# Side-chain chemistry at the interface with a Propionivibrio Hpt domain

A surface that mixes hydrophobic side chains with histidines and charged groups poses a chemical problem: a binder must cover the nonpolar area without stranding the polar groups beside it. The Hpt domain-containing protein from Propionivibrio presented such a surface to an 89-residue minibinder. All complexes described here were modelled, and the outcomes are therefore computed rather than measured.

Target sequence: MNAVENARMTNPESRTEQPEGVFAIRNVRAQEALARFAGDRERYAHWLFDFTTHGPAAASQIRQAIANGSHEAAVNLTHALKGRTGMLGMTELHSIALSLEMTLKNGEPAVFWLDELERTAGEMSREILSVLGKDDT

Starting binder sequence: SRADRVQKIYQELKEALEKVFERVLEEVEGKGLSLEELLEVFSKEAEKEIKKAVKKLKKKNPDFSKKKLKFFANHGKDEIKEEVREELQ

In the starting model, binder helix 3 lay against target A45, H46, F49, D50 and H54. The binder's N-terminus and helix 1 met target R126, L129, S130 and G133 and also reached F49, while the loop before helix 3 approached the target's C-terminal tail. Each mutant was made from, and compared with, the best design up to that point, called the baseline.

## The ring side chains of helix 3

The replacement H75T was predicted to be severely damaging. Binder H75 had hydrogen-bonded to target H46 and rested against H46, F49 and D50, whereas the mutant could not be placed reliably on the target. Threonine can also form hydrogen bonds, but probably lacked the reach and flat surface of the imidazole.

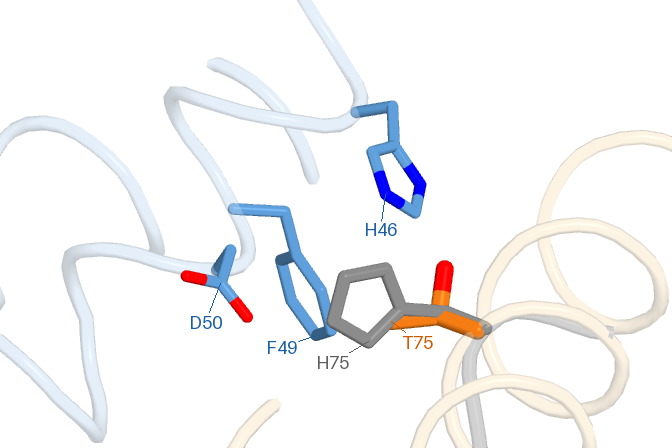
H75T overlaid on the earlier pose near target H46, F49 and D50, with the old side chain gray, the new one orange and target residues blue. Only one of the repeated predictions is pictured each time, with dashes for its possible hydrogen bonds; some don't hold up in repeat predictions, and the text doesn't count them.

With F71T, the modelled interface likewise deteriorated sharply. The binder's phenyl ring had covered target A45, H46 and F49, and no dependable arrangement emerged without it. A small, polar side chain presumably left too much of that patch uncovered.

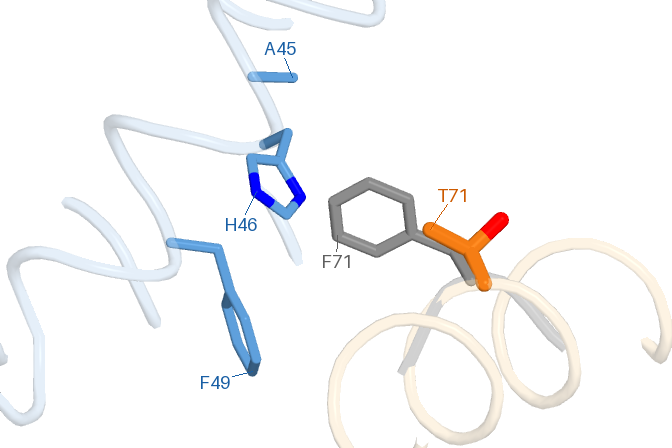
F71T overlaid on the earlier pose, beside target A45, H46 and F49.

The combination of F64M, F72R and H75Q was predicted to impair binding greatly and left the binder's placement uncertain. It removed the rings through which binder F64 met target G133, F72 met F49, and H75 met H46, F49 and D50. A charge beside target F49 may have been costly, but no single replacement could be blamed.

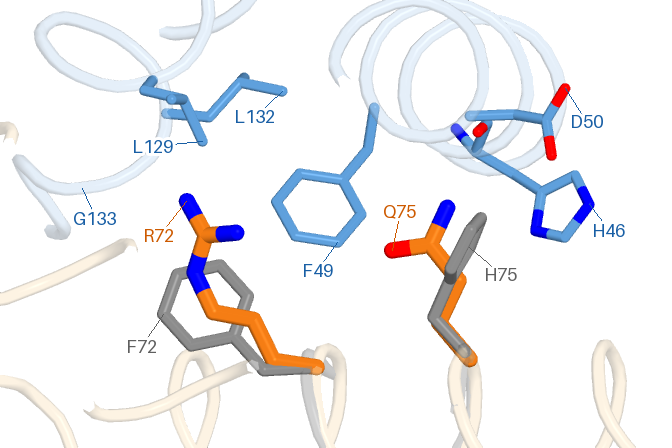
H75Q and F72R overlaid on the earlier pose, with target H46, F49, D50, L129, L132 and G133.

## The N-terminus and the face around target L129 and L132

R5Q, in helix 1, was predicted to be advantageous, and this mutant became the baseline. Neither the arginine nor the neutral glutamine made lasting contact with the target, and the hydrogen bond from binder H75 to target H46 disappeared in this model. The contacts thus did not explain the gain.

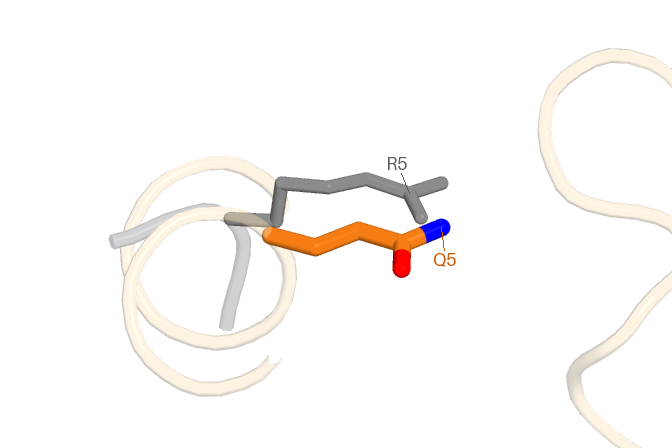
R5Q, with no target residue near enough to be drawn.

Together, R2K, F64I and E86K were predicted to boost binding, and all were carried forward. Binder K2 lay against target S130 and G133, as the arginine had in the preceding model. I64 only grazed target G133 and D135, where the phenylalanine had rested on G133, and position 86 in helix 3 stayed clear of the target. The benefit could not be apportioned, although a ring at binder position 64 appeared dispensable.

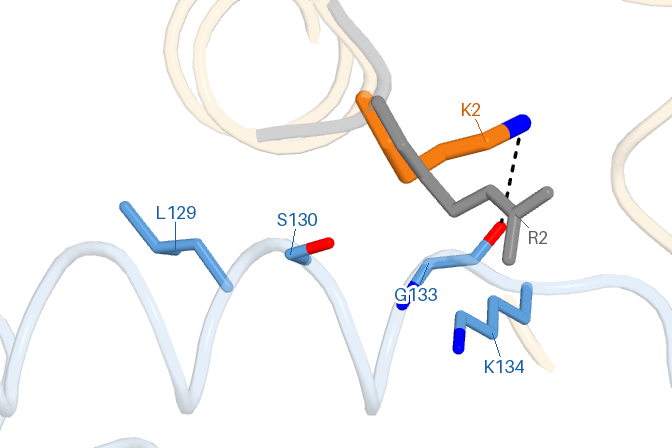
R2K beside target L129, S130, G133 and K134.

F72I, in helix 3, was predicted to diminish binding drastically. Binder F72 had leaned on target F49, and the isoleucine mutant found no trustworthy binding position. Since both side chains are nonpolar, the size or flatness of the ring probably mattered.

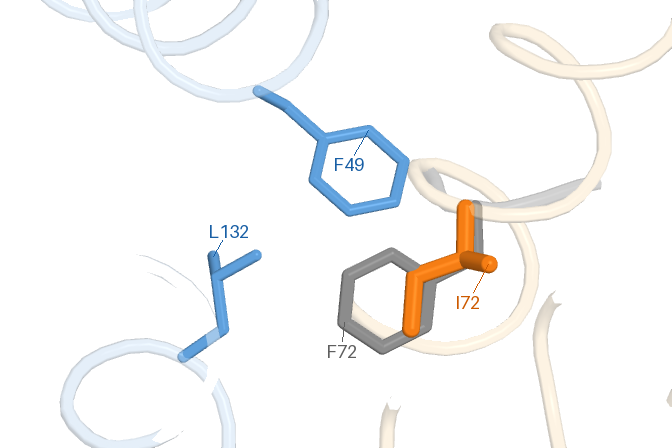
F72I beside target F49 and L132.

The modelled interface also deteriorated severely with V6K. Binder V6 had sat against target L129, and with lysine the orientation of the complex became uncertain. A long, charged side chain was probably ill suited to a close hydrophobic contact.

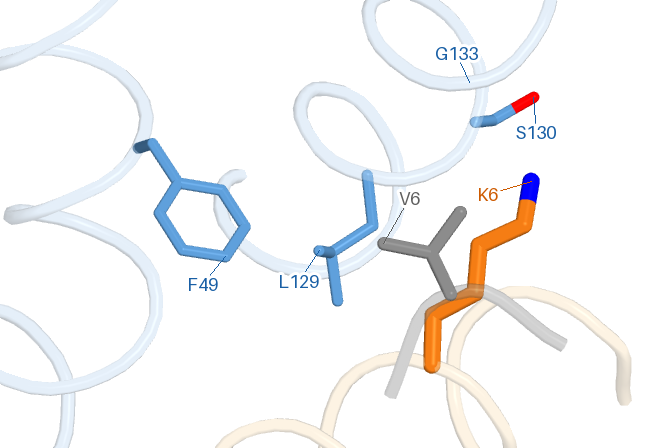
V6K among target F49, L129, S130 and G133.

## The binder loop and the polar rim

D63Y was predicted to impair binding and was set aside. The loop aspartate had only brushed target D135; tyrosine lay against it and made backbone hydrogen bonds to target D136 and T137. Binder S65 also gained hydrogen bonds to D136, while K2 lost contact with target S130. The added contacts did not account for the decline, and may have been worth little on a potentially mobile tail.

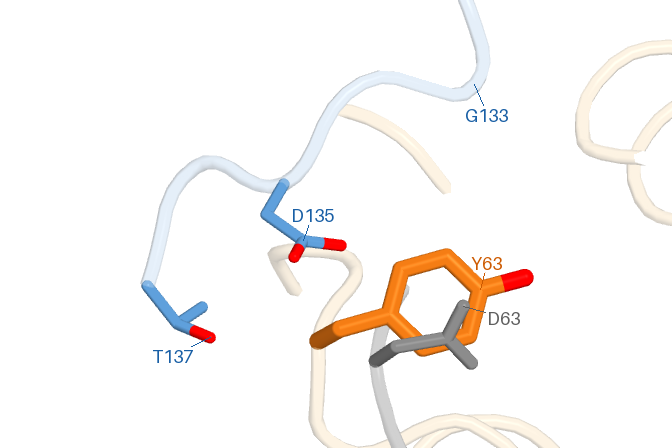
D63Y near target G133, D135 and T137.

E79R, in helix 3, was predicted to be damaging. Arginine removed the like-charge pairing between binder E79 and target D50 and kept both the hydrogen bond and the packing with target H54. It formed no salt bridge with D50, however, and the one between binder K68 and target D136 was lost. That distant loss may have outweighed any local relief.

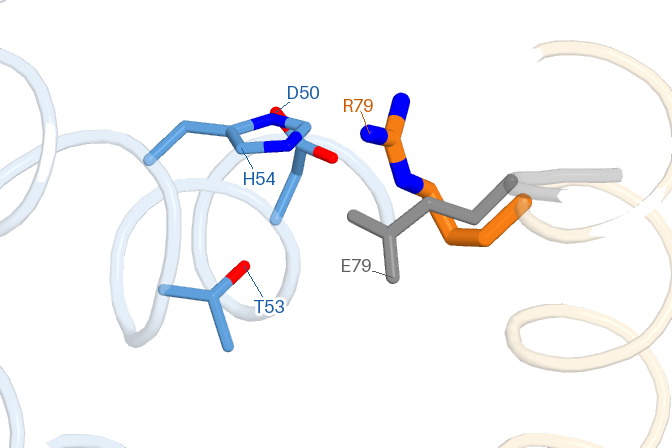
E79R near target D50, T53 and H54.

D63F was predicted to diminish binding as well. Like tyrosine, phenylalanine turned a glancing contact with target D135 into packing and bonded to D136 through the backbone. Binder S65 gained hydrogen bonds to D136, and K68 gained one to the backbone of target K134. Both aromatic mutants thus fared worse despite closer engagement, perhaps because aspartate better supported the binder's own loop.

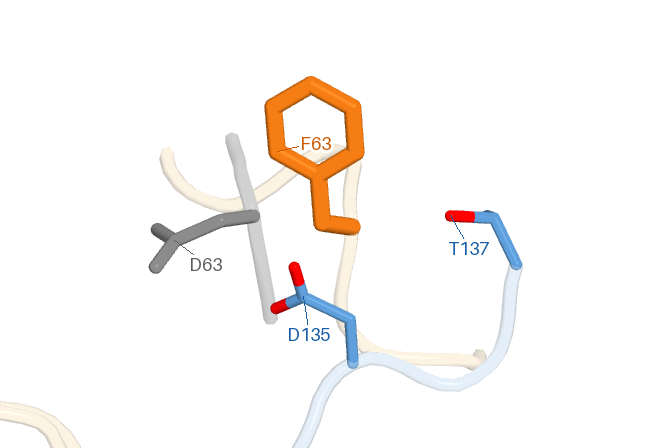
D63F near target D135 and T137.

With D78N, in helix 3, the modelled interface improved, and the mutant became the baseline. Neither side chain held a persistent contact with the target. Elsewhere, binder F71 extended its packing to target E42, and E79 lost its hydrogen bond to target H54. Removing a negative charge near an acidic surface may have helped indirectly.

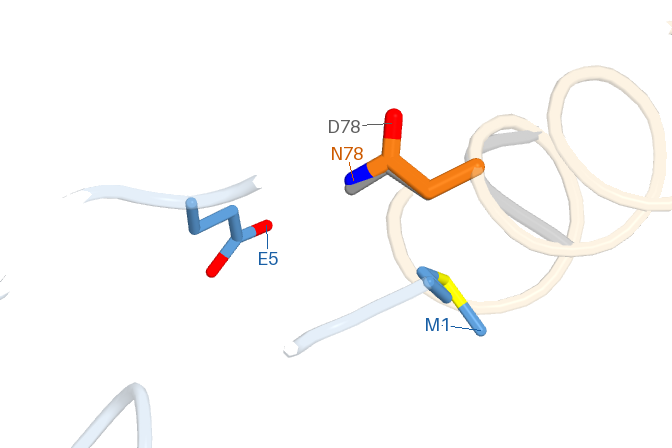
D78N, with the old binder overlaid on the new pose and target M1 and E5 drawn.

## The patch around target F49 and positions farther out

Tried again on this baseline, F72I was predicted to be highly damaging. Binder F72 now spanned target F49 and L132, while isoleucine reached only F49. This supported the inference that the larger ring was needed to bridge the two target helices.

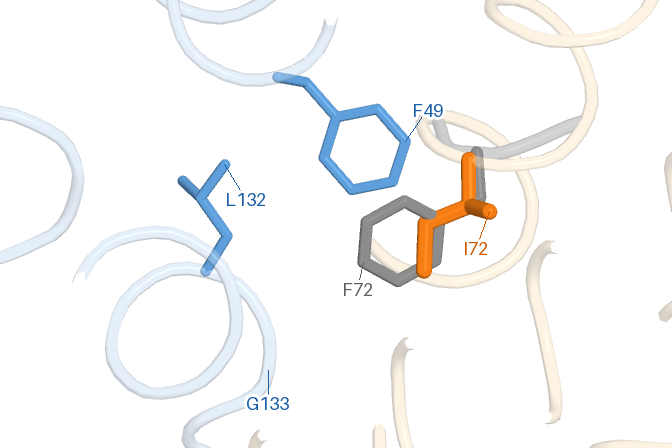
F72I beside target F49, L132 and G133.

V28T was predicted to be tolerated, with essentially no change, and was not retained. This helix 1 position had no sustained target contact with either residue, so exchanging a methyl group for a hydroxyl presumably mattered little to the interface.

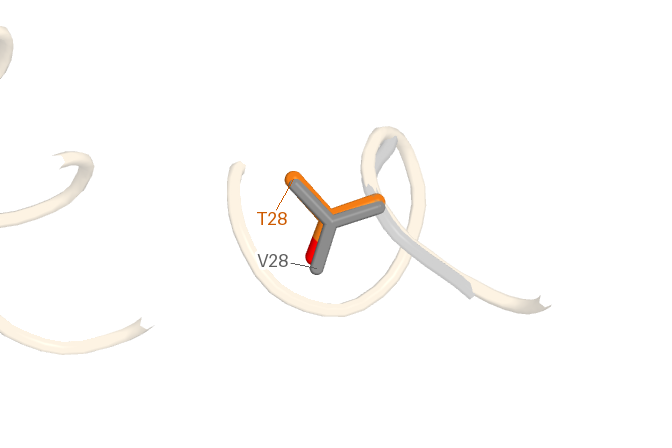
V28T, with the old binder overlaid on the new pose and no target residue within drawing range.

The mutant combining F71L, N78S and E82M was predicted to impair binding severely. Binder F71 had covered target E42, A45, H46 and F49, but leucine kept only F49. Position 78 remained out of contact, and M82, previously a non-contacting glutamate, just skimmed target H54. Binder H75 switched its hydrogen bond from target H46 to D50, K67 met target E42, and E79 bonded to H54 again. The reduced coverage at position 71 was a plausible cause, though this mutant could not isolate it.

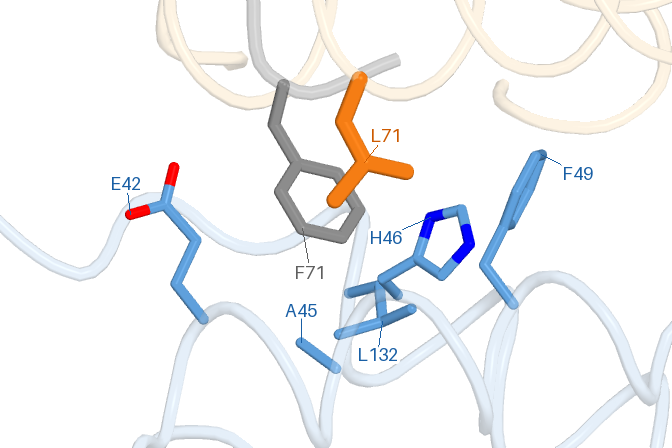
F71L within the triple mutant, beside target E42, A45, H46, F49 and L132.

K67I, in helix 3, was predicted to leave binding about the same, so the baseline stood. The lysine had made only marginal contact with target D136, and isoleucine made no stable contact. Charge at this binder position apparently contributed little.

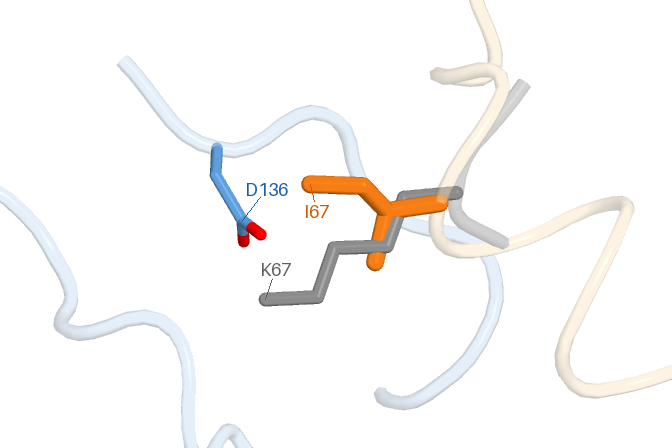
K67I near target D136.

F71L alone was predicted to diminish binding greatly. Leucine held target A45 and F49 but lost E42 and H46, and binder H75 again bonded to target D50 instead of H46. New contacts from binder A3 to target S130 and from E79 to H54 did not compensate. This replacement was therefore sufficient for a loss like that of the triple mutant.

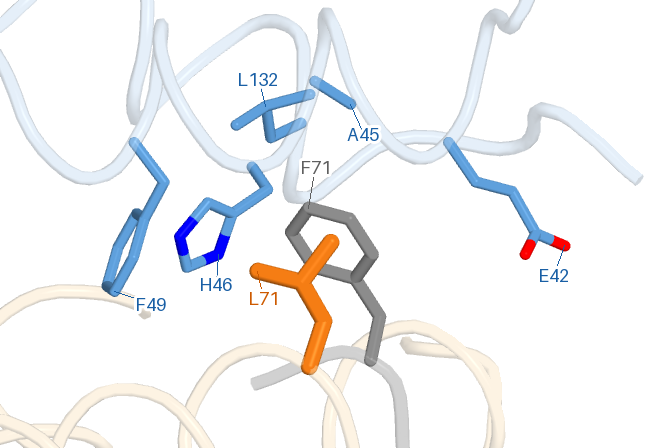
F71L on its own, beside target E42, A45, H46, F49 and L132.

F71I was predicted to be severely damaging too. In place of the ring's broad contact with target E42, A45, H46 and F49, the model offered no reliable complex. The results for threonine, leucine and isoleucine together suggested that this patch needed a wide, flat side chain, and that hydrophobicity alone was insufficient.

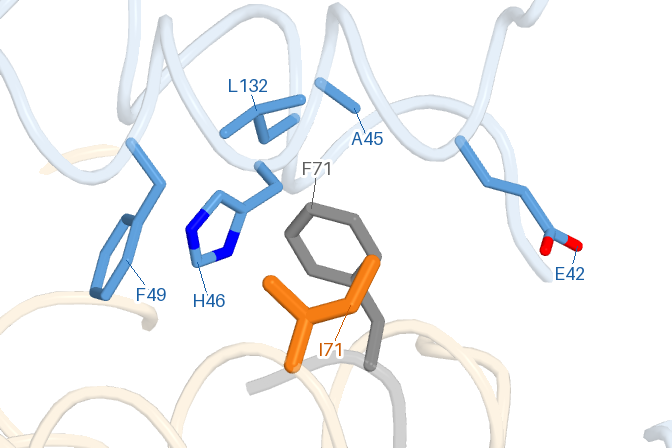
F71I beside target E42, A45, H46, F49 and L132.

## The resulting design and the target's preferences

The best design overall was the baseline established by D78N, which carried R2K, R5Q, F64I, D78N and E86K. It was predicted to bind far better than the starting design, and its interface was modelled with confidence.

Final binder sequence: SKADQVQKIYQELKEALEKVFERVLEEVEGKGLSLEELLEVFSKEAEKEIKKAVKKLKKKNPDISKKKLKFFANHGKNEIKEEVRKELQ

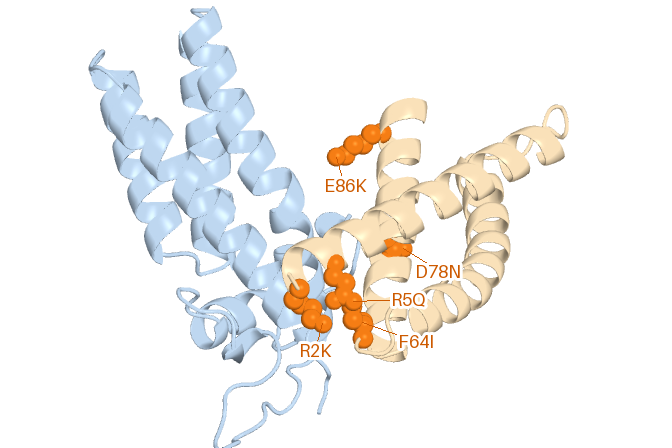
The final complex, with the target pale blue, the binder pale orange and side chains that differ from the start as orange spheres.

The predictions favored a cluster of rings around target F49: binder F71 across E42, A45, H46 and F49, F72 between F49 and L132, and H75 against H46, F49 and D50, hydrogen-bonded to H46. They also favored the compact, nonpolar V6 against target L129. Other binder contacts persisted but were never varied, including Y10 on target F49, S1 and D4 with R126, and K68 with L132 and the tail.

The predicted gains came from replacements at or beyond the rim, including neutral amides at binder positions 5 and 78, while the core was left intact. The models argued against smaller, non-aromatic side chains at binder positions 71, 72 and 75, lysine at 6, aromatic rings at 63 and arginine at 79.